# A minibinder for a DUF4879 protein

The surface this binder covers is made of several loops and the strands beside them, with aromatic, polar and charged side chains lying close together. It belongs to a DUF4879 domain-containing protein from Paenibacillus macerans, and the sequence shown may be just one domain.

Target: MVWSGISLMSALAFFLLPSSASAAPTPPLTGVSIVGITPDGNGYKGSNSNLSGTECVIAVYCQGTIWAPPNYPVISQGGELVPTTEDRPNEYVTDSGGYVIGTVHYRAFDLSDVTTGILSASAQDYNTPHRTFTDFISIIVS

Starting binder, 65 residues: SKLMEQIQALGFTEEAFAELKSLSPDVDEEELQKRALKILQYTKSKGQKISPAQIANEIAYELNQ

Computed backbone of the complex, before any changes:
Amino acid sequence: MVWSGISLMSALAFFLLPSSASAAPTPPLTGVSIVGITPDGNGYKGSNSNLSGTECVIAVYCQGTIWAPPNYPVISQGGELVPTTEDRPNEYVTDSGGYVIGTVHYRAFDLSDVTTGILSASAQDYNTPHRTFTDFISIIVS
Amino acid sequence: SKLMEQIQALGFTEEAFAELKSLSPDVDEEELQKRALKILQYTKSKGQKISPAQIANEIAYELNQ
């Protein structure tokens, strides 16, 4: 890997700035988005998502770098934590220069732990003051 | 060390590793090197550039499972 995607002017500025010449910058968390919810976590995110069966996967995009612990978005309903586990490894999202700008987390949960209503996904910014970002999805549990 | 040579060959400087180490104070240095190397090999294979803080978060997740 080479950081050669940085412009010539950017490379010169990096020699004058602290320590960005060989490491990618740490982007702040600017948003949390539910991008899929179904057995495979790639399904439609709409006004109402119909869920059936025993387990679902919710795919949550965190734009930026999240604060740990936990190092994954937290799922809640009605102020109550929904227990989740990792369904599959995180997926990195990059900008046009190849820098990682966010991460998709795939969280599995048991449908018996939720009801028809609204789920929330929340994460906190890595950077101080650790602001919380949240997204919501309406679900129908059959 | 052999691990640090491999890490630096992937473009992850001593300064970047020092930052990663400071963010991961409870992780043994050899284990930190092994896990960081795997992440850097993966991101390099995908043309991705990842920061020390993002690596620290991933390693913390791996270790707390």

All structures and binding outcomes here come from computation, with nothing measured in a laboratory. Each design is built on, and compared with, the best one so far, called the reference.

## The binder's central loop and fourth helix

What does methionine in place of Gln48 do in the binder's central loop? The starting design has no reliable pose, so the glutamine's contacts are unknown. Predicted binding is stronger, and this design becomes the reference. Met48 lies against the target's Tyr92 and Thr94, where a flexible, nonpolar side chain probably helps seat the loop.

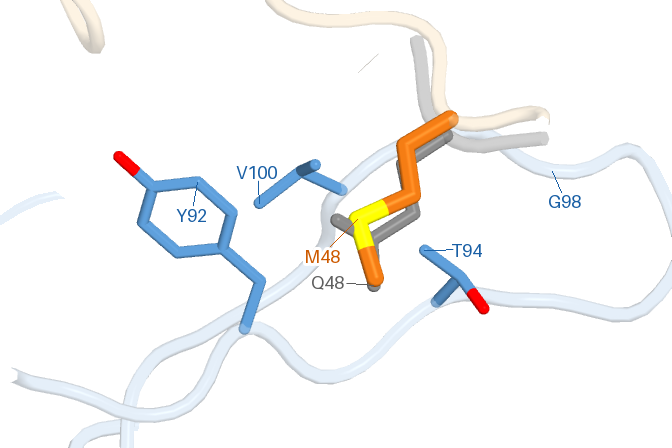
Methionine in place of Gln48, with the old side chain in gray, the new one in orange and the target's Tyr92, Thr94, Gly98 and Val100 in blue. Each close-up shows one of several predicted models, with close polar atoms joined by dashes; only those that persist from model to model count as bonds in the text.

What follows from glutamine in place of Glu58, a fourth-helix residue that hydrogen bonds to the target's Asn90? Predicted binding is much stronger, and the substitution is carried forward. Gln58 keeps that bond and also rests on the target's Tyr92. The binder's Tyr61 gains contact with target His105, while binder Gln65 replaces it as the hydrogen-bond partner of target Arg107. A neutral amide is likely easier to bury here than a carboxylate.

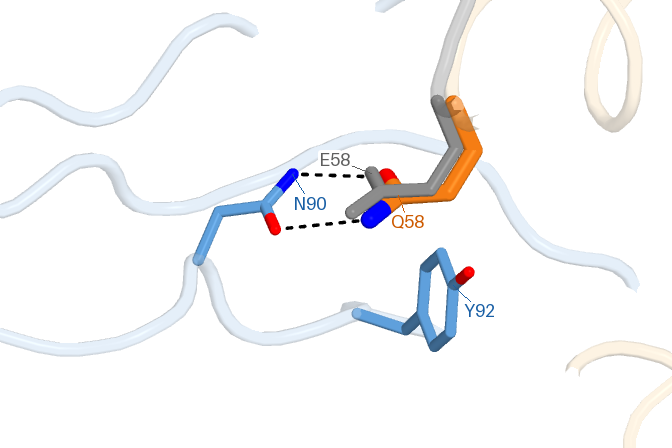
Glutamine in place of Glu58, with the target's Asn90 and Tyr92.

How does the binder fare with leucine in place of Gln58 and isoleucine in place of Tyr61? The glutamine meets the target's Asn90 and Tyr92, while the tyrosine spans target Asn71, Tyr72, Glu86, Asn90 and His105 and hydrogen bonds to Glu86. The pair makes predicted binding far weaker. Leu58 retains only Tyr92, and Ile61 only Asn71. Neither side chain can hydrogen bond, a plausible cause, though their effects cannot be separated.

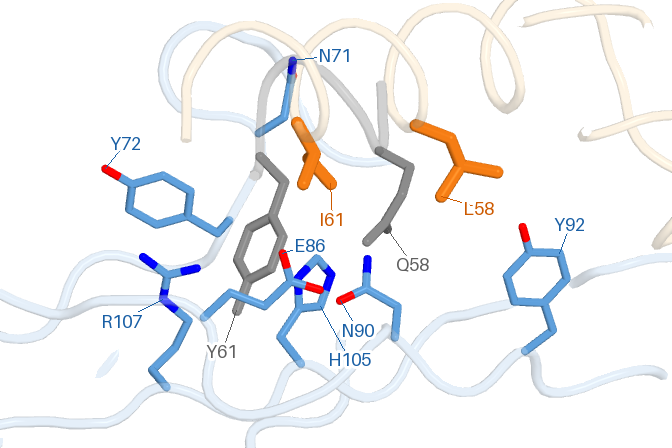
Leucine in place of Gln58 and isoleucine in place of Tyr61, with target residues including Asn71, Glu86, Asn90 and Tyr92.

What about glutamate in place of Gln54 and aspartate in place of Gln65? Gln54 touches the target's Val100 and hydrogen bonds to its backbone; Gln65, at the binder's tip, touches target Glu86 and bonds to Arg107. Predicted binding is weaker, so both glutamines stay. The pose moves, with Glu54 bonding to target Thr65. Asp65 forms a salt bridge with Arg107 but sits near the negative Glu86. Either that repulsion or the lost backbone bond could be responsible.

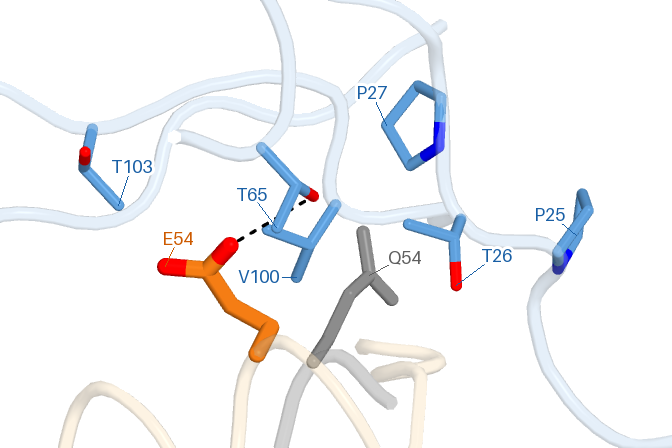
Glutamate in place of Gln54, with target residues including Pro27, Thr65 and Val100.

## Along the central loop

What is the effect of methionine in place of Ile50, which nestles against the target's Tyr92 and Val100? Predicted binding weakens, and isoleucine stays. Met50 reaches the same partners, but the binder's Thr43 leaves Tyr92, its Asn64 loses a bond to the backbone of target Pro70, and its Tyr61 trades contact with target His105 for bonds to Asn90 and Arg107. The longer, unbranched chain may seat the binder a little differently.

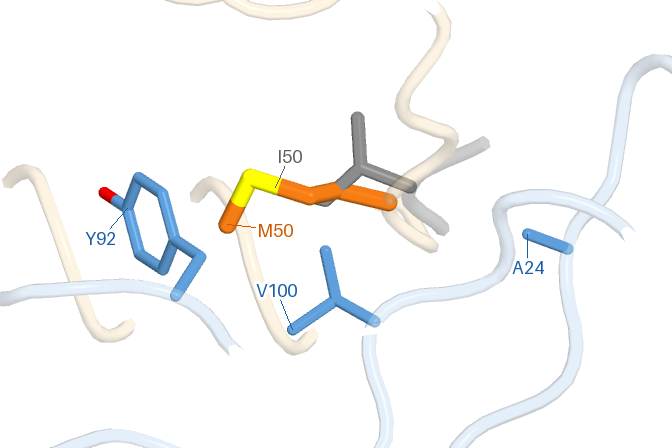
Methionine in place of Ile50, with the target's Ala24, Tyr92 and Val100.

What happens with glutamate in place of Ser51? The serine sits against the target's Ala24 and hydrogen bonds to Thr26. Much weaker predicted binding results, and serine is retained. Glu51 only grazes Ala24, the bond to Thr26 is gone, and the binder's Gln58 comes off target Tyr92. A long, charged side chain seems poorly suited to this uncharged spot.

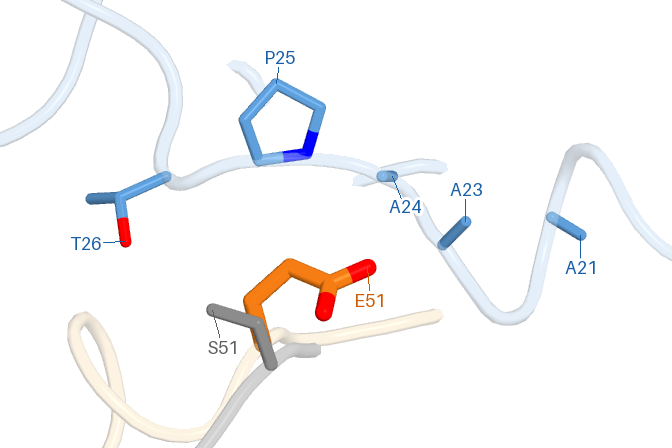
Glutamate in place of Ser51, with target residues including Ala24, Pro25 and Thr26.

How does leucine in place of Met48 compare, given that the methionine covers the target's Tyr92 and Thr94? Predicted binding is far weaker, so the reference stands. No dependable pose remains from which to read contacts. With glutamine also faring worse, the position may need both methionine's nonpolar character and its slender reach.

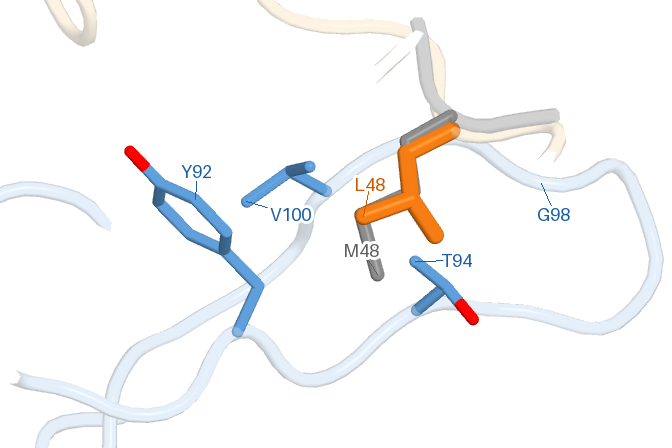
Leucine in place of Met48, with the target's Tyr92, Thr94, Gly98 and Val100.

## The middle of the fourth helix

What comes of valine in place of Gln58 with phenylalanine in place of Tyr61? The old residues hydrogen bond to the target's Asn90 and Glu86, respectively, and touch the aromatic side chains nearby. Predicted binding becomes much weaker, and neither substitution is kept. The pose is too uncertain to assign contacts. Phenylalanine preserves the ring, but the pair removes both a hydroxyl and an amide, and either loss could matter.

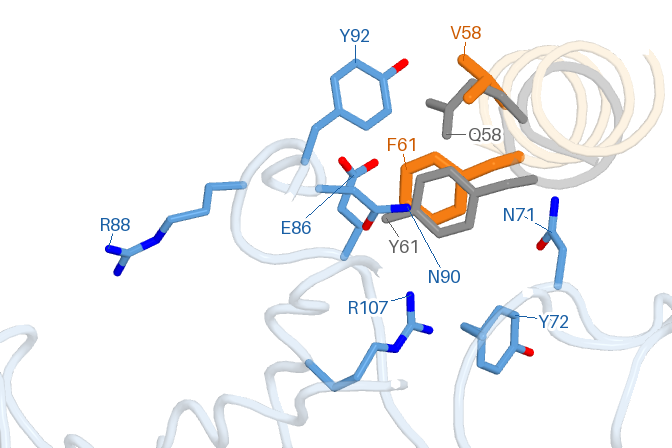
Valine in place of Gln58 and phenylalanine in place of Tyr61, with target residues including Tyr72, Glu86, Asn90 and Tyr92.

Where do serine in place of Asn57 and glycine in place of Ala60 lead? The asparagine touches the target's Thr65 and bonds to the backbone of Ile66, while the alanine just brushes target Ala68. Together they give stronger predicted binding and a new reference. Ser57 keeps the Ile66 bond and adds one from its own backbone to target Asn71. Gly60 skims target Pro70 and Asn71, and the binder's Asn64 settles against Pro70. Smaller residues may let the helix approach this loop more closely, though neither can be credited alone.

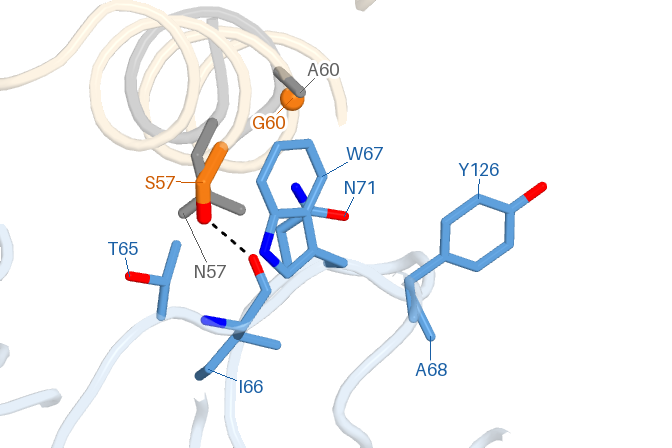
Serine in place of Asn57 and glycine in place of Ala60, with target residues including Thr65, Ile66, Ala68 and Asn71.

## The third helix and the loop that follows

Does methionine in place of Thr43, a third-helix residue resting on the target's Tyr92, change anything? Predicted binding is about the same, and threonine stays. Met43 reaches both Tyr92 and target Val100, but the binder's Ile50 loses Tyr92. The gain and loss may simply cancel.

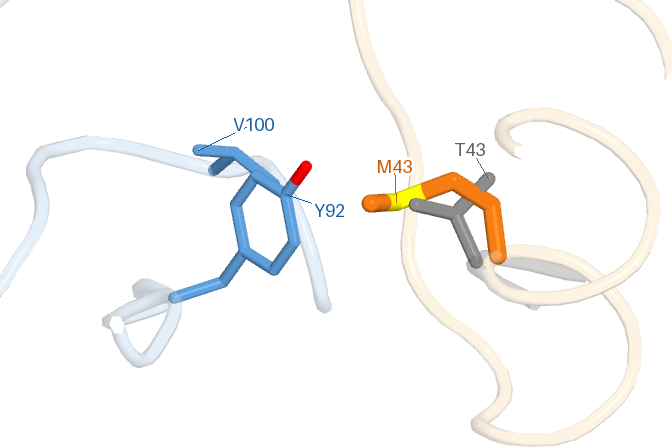
Methionine in place of Thr43, with the target's Tyr92 and Val100.

What does serine in place of Lys49 bring? The lysine lies along the target's Gly98 and Tyr99 and bonds to the backbone of Gly97, while its own backbone pairs with those of Gly98 and Val100. Predicted binding is weaker, leaving lysine in the reference. Ser49 preserves the backbone pairing and the Tyr99 contact but loses the Gly97 bond and the packing against Gly98. The binder's Gln54 also loses its bond to Val100. Lysine's length probably helps secure this target loop.

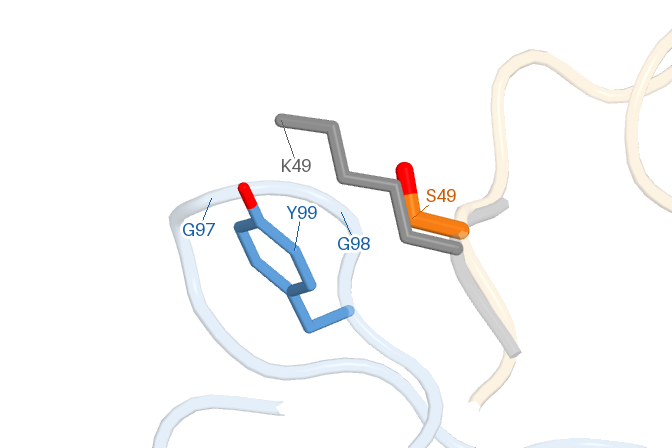
Serine in place of Lys49, with the target's Gly97, Gly98 and Tyr99.

And leucine in place of Ile50, the binder residue lying against the target's Tyr92 and Val100? Predicted binding hardly changes, so isoleucine is kept. Leu50 holds both contacts, although the binder's Gln54 no longer packs against Val100. Set beside the methionine result, this suggests a preference for a branched, nonpolar side chain.

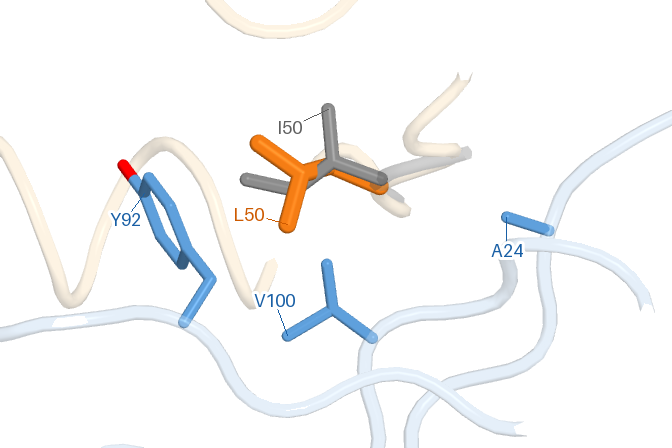
Leucine in place of Ile50, with the target's Ala24, Tyr92 and Val100.

## The fourth helix and its surroundings

What happens with phenylalanine in place of Ser57, which hydrogen bonds to the target's Ile66 and Asn71? Predicted binding turns far weaker, and serine remains. Phe57 touches target Thr65 and Tyr126, but both bonds disappear and the binder's Asn64 leaves target Pro70. The bulky ring probably holds the helix away from a loop that suits small, polar residues.

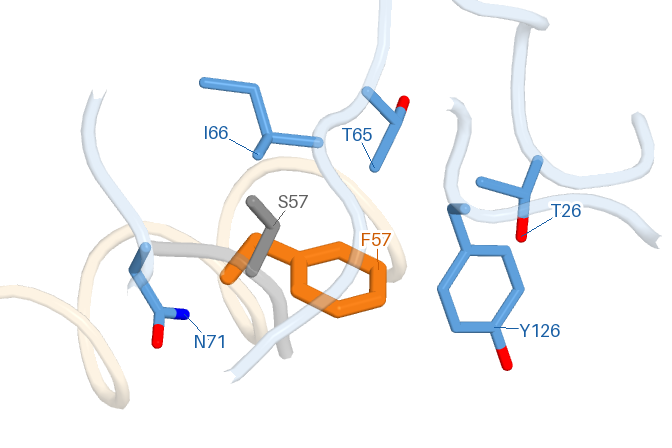
Phenylalanine in place of Ser57, with target residues including Thr65, Ile66, Asn71 and Tyr126.

How do alanine in place of Ser51 and tryptophan in place of Gln58 work out? In the current reference, the serine only grazes the target's Ala24 and Thr26, and the glutamine bonds to Asn90 beside Tyr92. This design has much weaker predicted binding and is set aside. Ala51 meets Ala24, and Trp58 lies on Tyr92 without the Asn90 bond. The binder's Tyr42, Thr43 and Ile50 all lose Tyr92, which suggests crowding by tryptophan, although alanine may contribute.

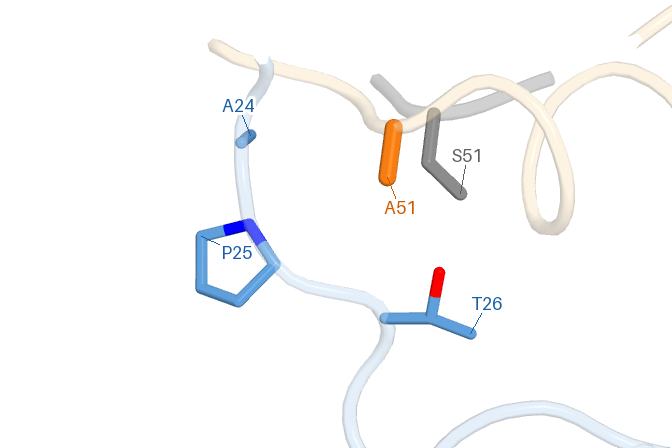
Alanine in place of Ser51, with the target's Ala24, Pro25 and Thr26.

What does glutamine in place of Gly47 do, at a loop position with only a glancing contact to the target's Gly98? Predicted binding is essentially unchanged, and glycine stays. Gln47 is just as marginal, though the binder's Ser57 gains a bond to target Asn71. The new side chain probably has little to engage.

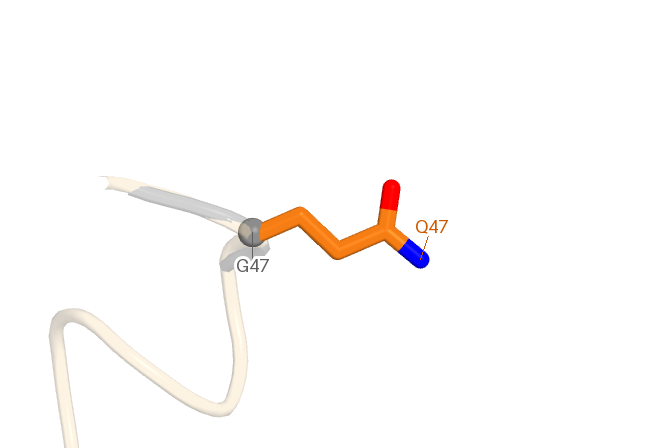
Glutamine in place of Gly47, with no target residue near enough to be drawn.

What results from tryptophan in place of Leu23 and phenylalanine in place of Gln58? The leucine, in the second helix, has no lasting target contact, whereas the glutamine engages the target's Asn90 and Tyr92. Far weaker predicted binding rules out the pair. Trp23 reaches target Tyr126, and Phe58 touches target Tyr92 and Thr103. The Asn90 bond is lost, and the binder's Ile50 again leaves Tyr92. A large ring at position 58 may be disruptive, but its effect is not isolated.

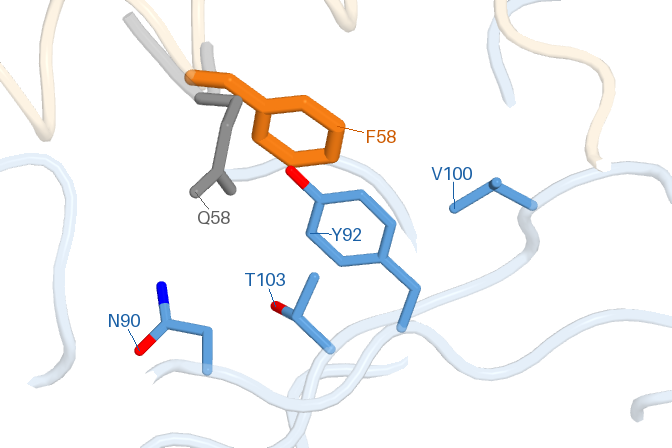
Phenylalanine in place of Gln58, with the target's Asn90, Tyr92, Val100 and Thr103.

How about lysine in place of Ala53 and leucine in place of Gln54? The alanine touches the target's Thr26; the glutamine touches Pro27 and Val100 and bonds to the latter's backbone. Predicted binding is much weaker, and the reference holds. Lys53 still meets Thr26 and Leu54 still meets Val100, but the binder shifts, losing contacts farther along the helix. Lysine's added bulk or leucine's inability to make that bond could explain it.

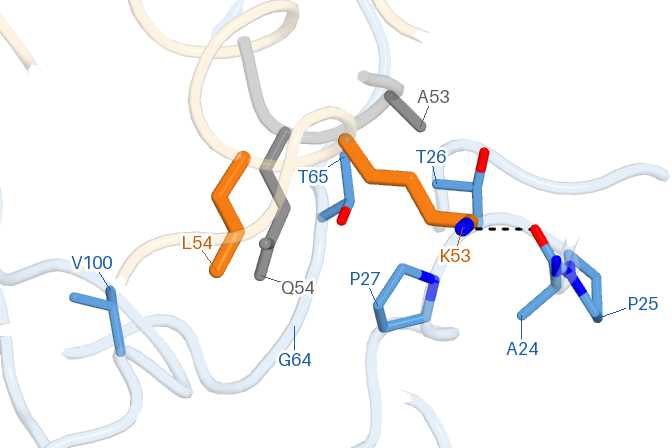
Lysine in place of Ala53 and leucine in place of Gln54, with target residues including Thr26, Pro27 and Val100.

Does arginine in place of Ala56, which has no consistent target contact, make a difference? Predicted binding stays about level, and alanine is retained. Arg56 finds no stable partner either, so this position probably lies outside the working interface.

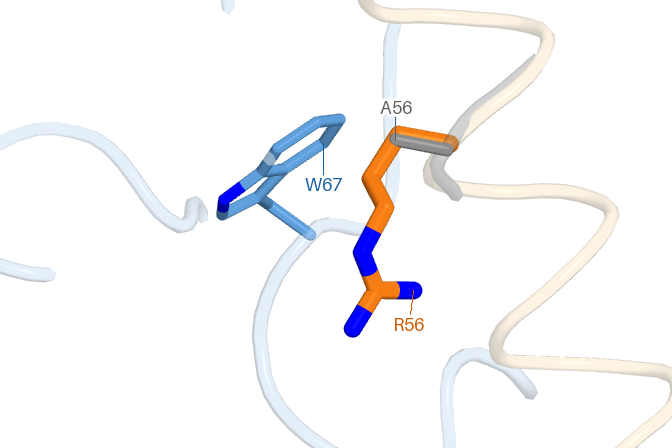
Arginine in place of Ala56, with the target's Trp67.

What follows from phenylalanine in place of Ile39 and arginine in place of Tyr61? The isoleucine, in the third helix, brushes the target's Tyr92, while the tyrosine spreads across Asn71, Tyr72, Glu86, Asn90 and His105. Predicted binding is far weaker, so neither is adopted. Arg61 touches Asn71 and forms a salt bridge with Glu86 but gives up the other partners. Phe39 meets Tyr92 as the binder's Tyr42, Thr43 and Ile50 lose it. Crowding there and the missing tyrosine ring are both plausible causes.

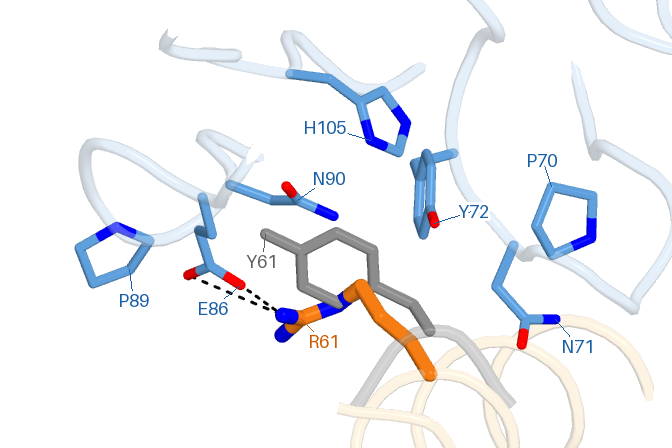
Arginine in place of Tyr61, with target residues including Asn71, Tyr72, Glu86 and His105.

## The whole interface

The best design carries methionine in place of Gln48, serine in place of Asn57, glutamine in place of Glu58 and glycine in place of Ala60. Its predicted binding is much stronger than that of the starting design, and its interface is modelled with confidence.

Final binder: SKLMEQIQALGFTEEAFAELKSLSPDVDEEELQKRALKILQYTKSKGMKISPAQIASQIGYELNQ

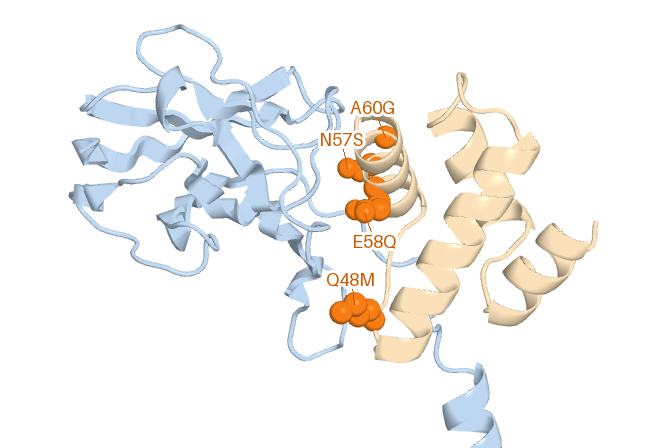
The final complex, with the target in pale blue, the binder in pale orange and side chains that differ from the start as orange spheres.

The predictions favor a binder that surrounds the target's Tyr92 with Tyr42, Thr43, Met48, Ile50 and Gln58. Binder position 48 does best with methionine, 50 with a branched, nonpolar side chain, and 58 with a neutral amide that bonds to target Asn90. The long Lys49 holds the target loop from Gly97 to Val100, helped by the binder's Gln54.

Along the fourth helix, the predictions favor the small pair Ser57 and Gly60, and a tyrosine at 61 that combines broad packing with a bond to target Glu86. Support for binder Gln54, Tyr61 and Gln65 comes only from paired substitutions. Binder positions 47 and 56 tolerate the larger residues tried.

They disfavor glutamate at binder positions 51 and 58, leucine at 48, a bulky ring at 57, and designs that add large rings beside target Tyr92. Neither design that gains a salt bridge here is predicted to bind more strongly, so close fit and well-placed neutral hydrogen bonds appear to serve this surface best.